A binder for the HigB family toxin of Truepera, part of a type II toxin-antitoxin system, faces a chemically mixed surface. Aromatic rings lie exposed on the target's strands, with arginines and lysines close by, so a partner has to cover nonpolar carbon while accommodating positive charge. All structures and binding outcomes described here are computed by a model, and none has been measured.

The target sequence is: MNVVAPRTLRAFWEKHPHAETPLRDWLKLMQGSSFTNFSKLREVFPSADYVAAQELSIFNIGGNKYRLVTFIRYTSQTVFIKRVMTHAEYTRWNAQRRP

The starting design, an 86-residue minibinder, is: QNELEELLAELFDITYEIARKHSDRFTRQIARIFKEFEELFDEDEGDIRDFLEFMRRVLEAAENTKGPRFSVVTPSGEEYDFDLED

Predicted complex (target, then binder):
């Protein structure tokens, strides 16, 4: 899949050095994959979540340490990176969303 | 670095808007332009601002165009052609 704006990953791991290796591993795996839908994506990323209201796909990075928020358009095989968060940041972000 | 994060967040918002509302062809054109940006520009915030302004103009043109095709000119005078239909 084509990953757009990977600079967002670099900006994050420059401030969070332990995030670099797992984010690079995620990037390599995504670039080498051709998922047709979220169900196929979850076969490779079992812990991935989908936020239907915003059409966002959320990945666990480095175990439980980081969350990577993306938008994926399967028909164009393109992934857009929204942001990377620490687990604490994600918990606050997620709590601000209405259930 | 805070300014860089803000610029990258704004770029996401523009591309997210395009990718949700428009064709696969237009989405792939945007993705290709991003790849060219990353190959041509270093991490200079001025280059990222210029690209952000260009992307804002692309989104505005896509929303205001009467036909499926339109063009946007960069600040350096380079013209990019877009097609909203597959």
């Amino acid at each position: 899949m084509n990953v757009v704006a990977p600079r967002t990953l670099r900006a994050f791991w420059e401030k969070h050095p332990h995030a670099e290796t797992p984010l690079r591993d995620w990037l390599k795996l995504m670039q080498g994959s051709s998922f047709t839908n979220f169900s196929k994506l979850r076969e490779v990323f079992p812990s991935a979540d989908y936020v239907a209201a915003q059409e966002l796909s959320i990945f666990n990075i480095g175990g439980n340490k980081y969350r990577l928020v993306t938008f994926i358009r399967y028909t164009s095989q393109t992934v857009f990176i929204k942001r990377v968060m620490t687990h604490a940041e994600y918990t606050r972000w997620n709590a601000q969303r209405r259930p | 670095q805070n300014e860089l994060e803000e610029l990258l967040a704004e770029l996401f918002d523009i591309t997210y808007e395009i990718a949700r509302k428009h064709s696969d062809r237009f989405t792939r054109q945007i993705a290709r332009i991003f790849k060219e940006f990353e190959e041509l520009f270093d991490e200079d915030e001025g280059d990222i601002r210029d690209f952000l302004e260009f992307m804002r103009r692309v989104l505005e043109a896509a929303e205001n165009t009467k036909g499926p095709r339109f063009s946007v000119v960069t600040p350096s005078g380079e013209e990019y052609d877009f097609d909203l239909e597959d």

The binder meets the site mainly through two helices. The first lies across the target's Phe71 and Phe80, and the second runs from the target's Arg73 toward its N-terminal residues. Each mutant is compared with the parent, the best design up to that point.

With D44G, the predicted grip on the target tightens, and the swap is carried forward. Neither aspartate nor glycine at this binder loop position touches the target steadily, but the binder's Asp42 gains a salt bridge to the target's Arg7. A more flexible loop may let that acid reach its partner.

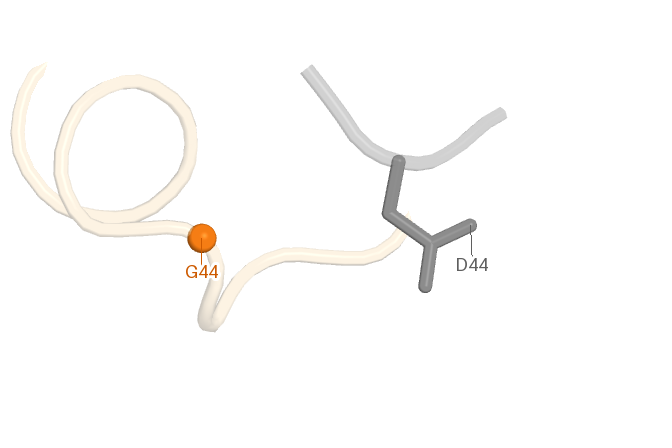
D44G, with the old binder laid onto the new pose, has no target residue close enough to draw; close-ups show old side chains gray, new ones orange and target residues blue. The close-ups each come from a single predicted structure, whose polar contacts are dashed; the discussion ignores those that don't recur across predictions.

The pair Y16F and D24T seems, in the model, to hurt binding badly, leaving no reliable pose. In the parent, Tyr16 on the first helix hydrogen-bonds to the backbone of the target's Gln54, and Asp24 on the second forms a salt bridge with the target's Arg73. The swaps remove a hydroxyl and a charge, and either loss could be responsible.

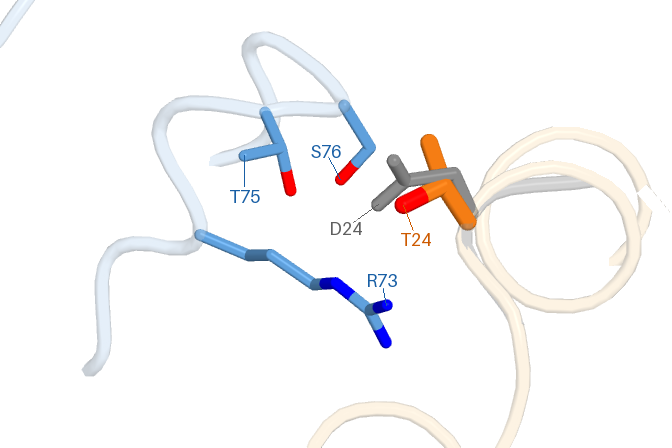
D24T, laid onto the parent's pose, with target Arg73, Thr75 and Ser76.

For the L4I and L8Q mutant, the computed interface binds far worse. On the first helix, Leu4 grazes the target's Ala11 and Leu8 rests on the target's Thr8, whereas neither replacement keeps a steady contact. Lost nonpolar packing may outweigh a new contact between the binder's Glu38 and the target's Arg7.

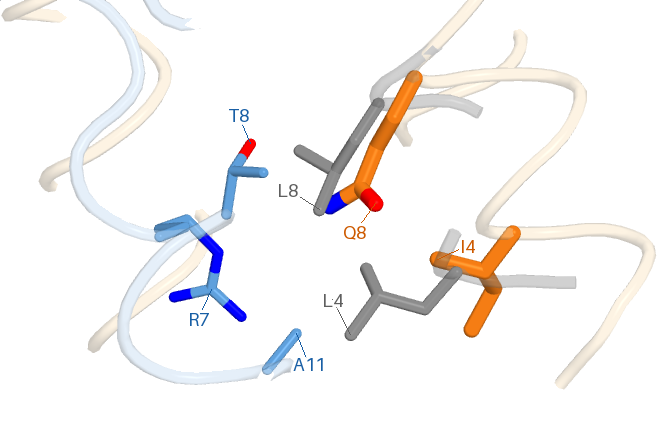
L4I and L8Q with target Arg7, Thr8 and Ala11.

The F12Y and F34G mutant is expected to bind far less avidly than the parent, and the model cannot place it with confidence. The parent's Phe12 lies against the target's Phe71, Phe80, Ile81 and Lys82, while its Phe34 covers the target's Val4 and Ala5. Adding a hydroxyl to one ring might crowd the interface, and deleting the other might leave a gap.

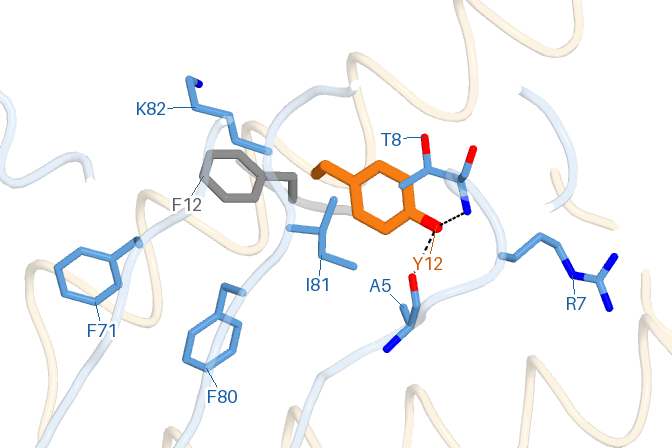
F12Y with target Phe71, Phe80, Ile81, Lys82 and nearby residues.

With R28Y, the binder is predicted to hold the target less firmly. Arg28, on the second helix, leans on the target's Ser76, but tyrosine makes no lasting contact. A rigid ring perhaps cannot follow the path of the flexible arginine chain.

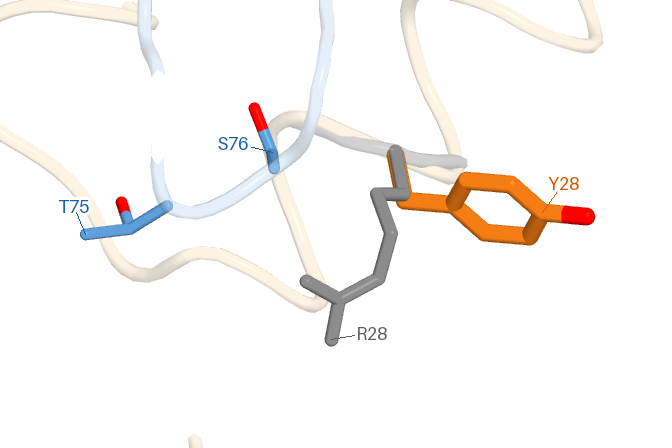
R28Y with target Thr75 and Ser76.

Placed in the parent, F41I shifts modelled binding favorably and is kept alongside D44G. Both side chains pack against the target's Arg7 from the second helix. The smaller, branched isoleucine may fit more comfortably, although the contacts do not explain the gain.

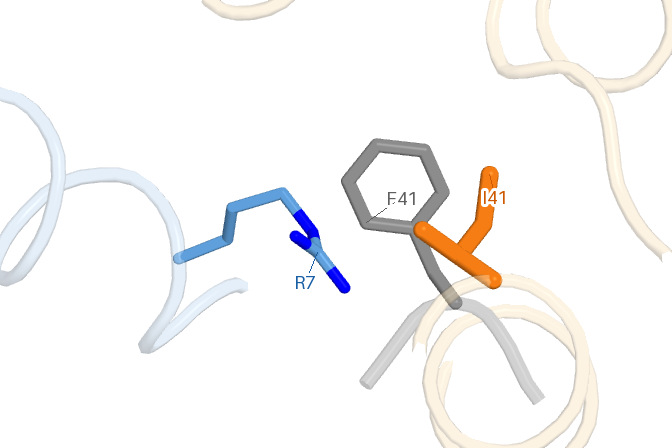
F41I with target Arg7.

The predicted grip of the T15G mutant neither tightens nor loosens appreciably, so the parent stands. Thr15 on the first helix packs against the target's Phe80, which glycine only brushes. This small contact appears dispensable.

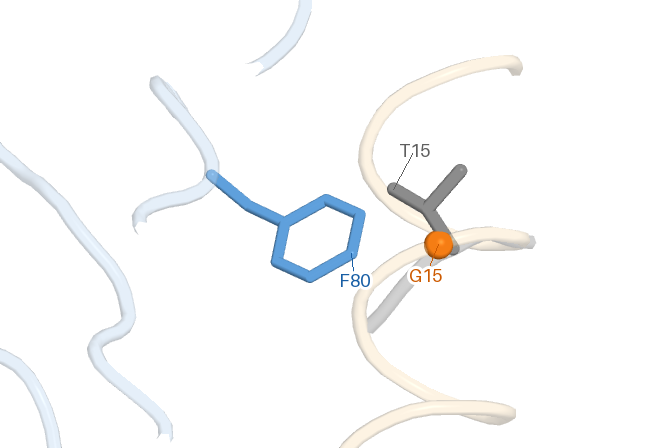
T15G with target Phe80.

Y16E seems very damaging to computed binding, and no dependable pose emerges. The binder's Tyr16 both lies on the target's Phe71 and donates a hydrogen bond to its backbone at Gln54. Glutamate has no ring and, when charged, no hydrogen to donate, so it probably performs neither job.

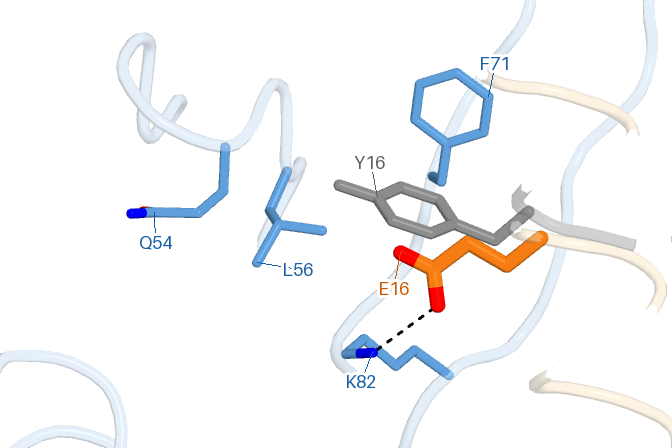
Y16E with target Gln54, Leu56, Phe71 and Lys82.

For the D24P mutant, the modelled interface binds worse. Proline still touches the target's Arg73, Thr75 and Ser76, but lacks the aspartate's salt bridge to Arg73 and hydrogen bond to Thr75. The binder's Thr27 also stops packing on Arg73. In this parent, proline's packing apparently does not repay those losses.

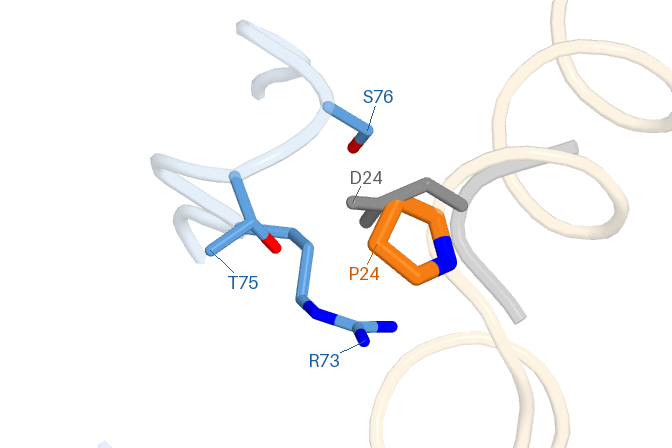
D24P with target Arg73, Thr75 and Ser76.

The Y16S and A19Y mutant is likely, by prediction, to bind much less avidly, and its pose is uncertain. Serine is probably too short to replace the binder's Tyr16. The binder's Ala19 sits against the target's Phe71 and Phe80, where a tyrosine may find no room. The two effects cannot be separated.

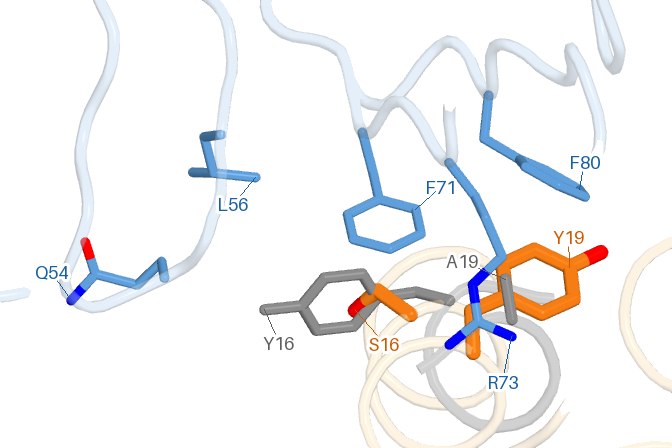
Y16S and A19Y with target Gln54, Leu56, Phe71, Arg73 and Phe80.

With H22A, the binder is expected to hold the target far less firmly. This residue, in the loop between the helices, keeps its backbone hydrogen bond to the target's Arg73. Farther away, the binder's Phe12 leaves the target's Phe71, Phe80 and Ile81 for Thr8, and its Tyr16 picks up the target's Leu56 and Lys82. The histidine may therefore help to position the first helix.

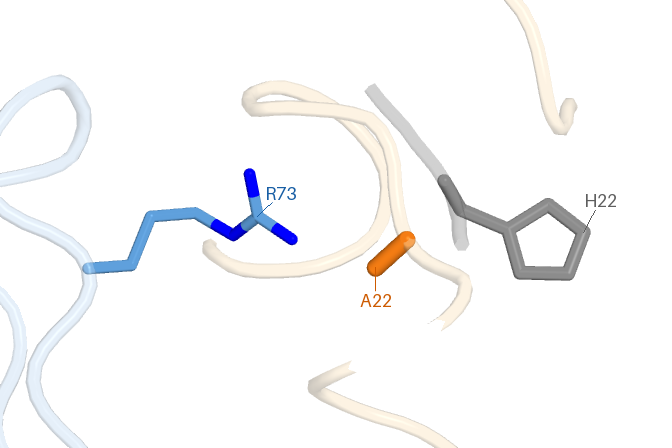
H22A with target Arg73.

Together, F12Y and E38W shift predicted binding very unfavorably, with no trustworthy pose. Tryptophan puts a bulky ring where the binder's Glu38 rests on the target's Pro6. Tyrosine has now appeared at binder position 12 in two much poorer mutants, which casts suspicion on it, though it is not tested alone.

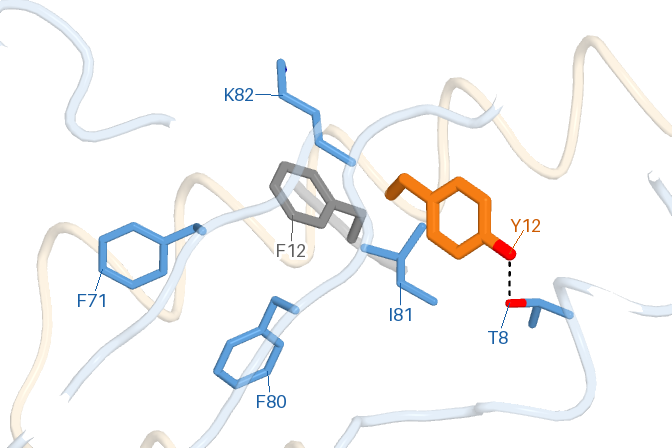
F12Y with target Thr8, Phe71, Phe80, Ile81 and Lys82.

The modelled grip of the R28F and I41V mutant loosens sharply. Valine still meets the target's Arg7, but phenylalanine, like tyrosine before it, gives up the contact with the target's Ser76, which the binder's Thr27 also loses. Rings seem ill suited to binder position 28, though shortening Ile41 may contribute.

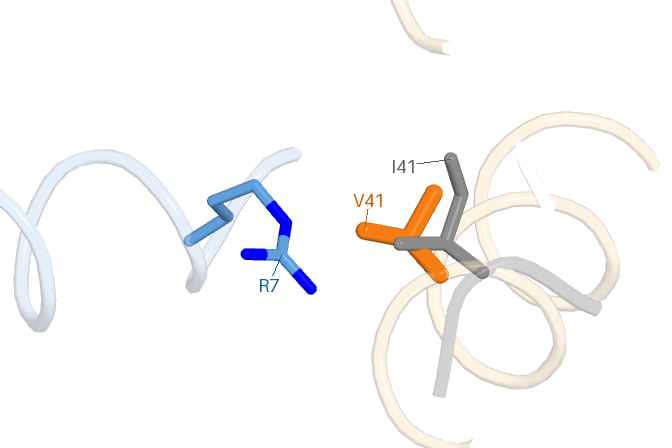
I41V with target Arg7.

The pair F12N and T27V seems to help computed binding, and both swaps enter the parent. Asn12 gives up packing on the target's Phe71 and Phe80, stays against Ile81 and Lys82, and hydrogen-bonds to Thr8 and the Ile81 backbone. On the second helix, Val27 loses the threonine's hydrogen bond to the target's Arg73 and its contact with Ser76, but still packs on Arg73 and Phe80. The target's Arg83 gains a salt bridge from the binder's Asp13 and a hydrogen bond from the backbone of its Ala9. A compact amide may let the first helix settle into these polar contacts, but neither swap can be credited alone.

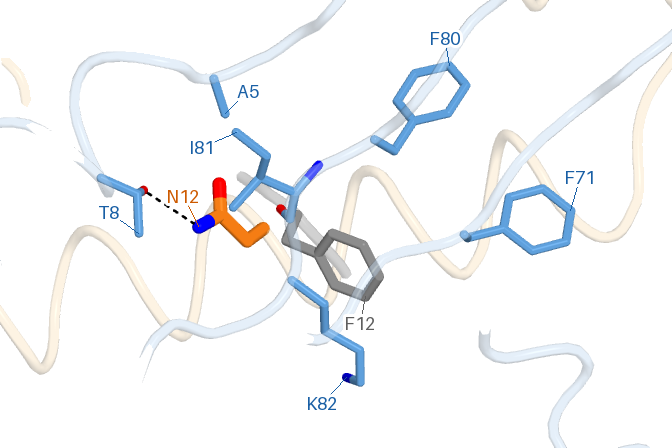
F12N with target Thr8, Phe71, Phe80, Ile81 and Lys82.

For the A19E and V27N mutant, the predicted interface binds far worse. Glutamate keeps the alanine's contacts but brings a charge against the target's Phe71 and Phe80, while asparagine only skims the target's Arg73 and Phe80. The binder's Ala9 also loses its bond to the target's Arg83. Placing such polar groups on an aromatic patch is plausibly costly.

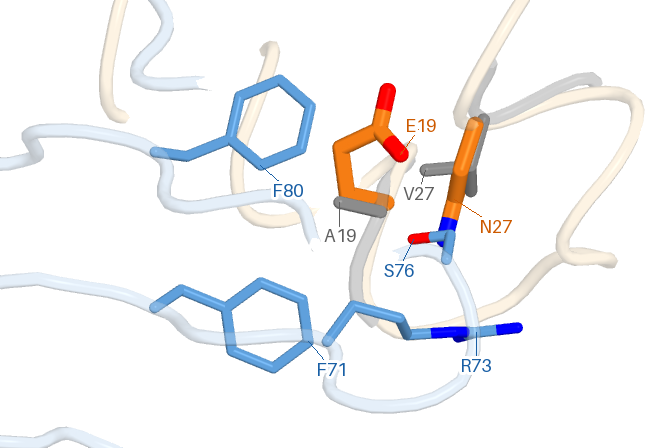
A19E and V27N with target Phe71, Arg73, Ser76 and Phe80.

The D24P mutant of the current parent is expected to bind about as well as that parent, and is not adopted. The salt bridge to the target's Arg73 disappears again, as does the binder's Ala9 bond to the target's Arg83. This time, however, the proline's backbone hydrogen-bonds to the target's Ser76, and the binder's Val27 packs there too. These gains may explain why the same swap costs less here.

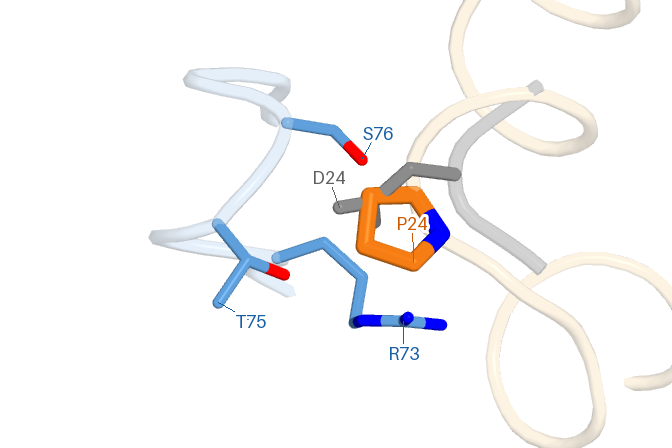
D24P with target Arg73, Thr75 and Ser76.

With D24P and A31G, the binder is predicted to hold the target about as firmly, and the parent is retained. Proline makes the same contacts as in the preceding mutant. Ala31, on the second helix, only grazes the target's Asn2, Val4 and Thr78, and glycine still brushes the first two, so the methyl group seems to add little.

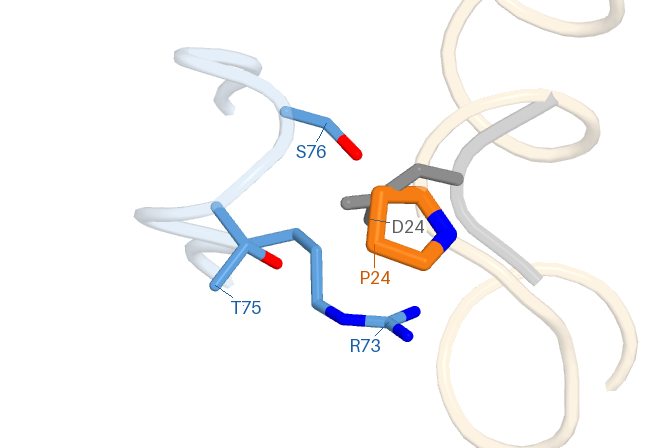
D24P with target Arg73, Thr75 and Ser76.

The best design overall carries F12N, T27V, F41I and D44G. It has a confidently modelled interface and is predicted to bind far better than the starting design.

Its sequence is: QNELEELLAELNDITYEIARKHSDRFVRQIARIFKEFEELIDEGEGDIRDFLEFMRRVLEAAENTKGPRFSVVTPSGEEYDFDLED

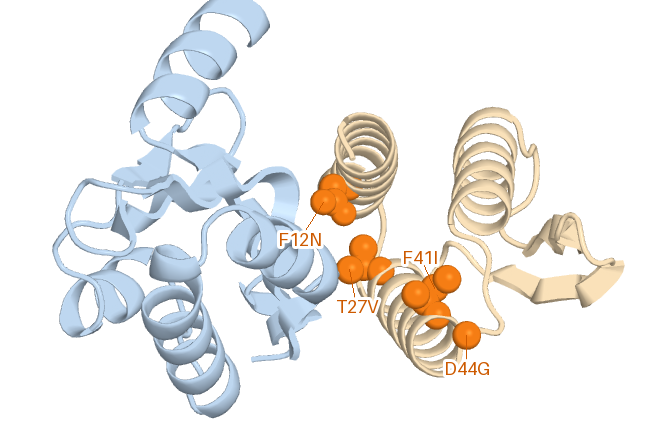
The final complex, with the target pale blue, the binder pale orange and the side chains that differ from the start as orange spheres.

The predictions favor a binder that covers the target's Phe71 and Phe80 with uncharged side chains and meets the surrounding basic residues with acids. Binder position 16 calls for tyrosine, which offers both a ring and a hydrogen-bond donor. Small Ala19 and Val27 suit the aromatic patch, and Asn12, in combination with Val27, suits the neighboring backbone. Leu8, Phe34 and Ile41 supply nonpolar packing near the target's N-terminus. The binder's Asp13, Arg20, Asp24 and Asp42 pair with the target's Arg83, Glu55, Arg73 and Arg7 respectively, although Asp24 can yield to proline in some surroundings. In the binder's loops, the model prefers His22 and Gly44, while its Thr15 and Ala31 appear to matter little.

The clearest swaps to avoid are alanine at binder position 22, glutamate at 16 and an aromatic ring at 28. On the weaker evidence of paired swaps, the predictions also disfavor tyrosine at 12, bulk or charge at 19, asparagine at 27, glutamine at 8, glycine at 34 and tryptophan at 38.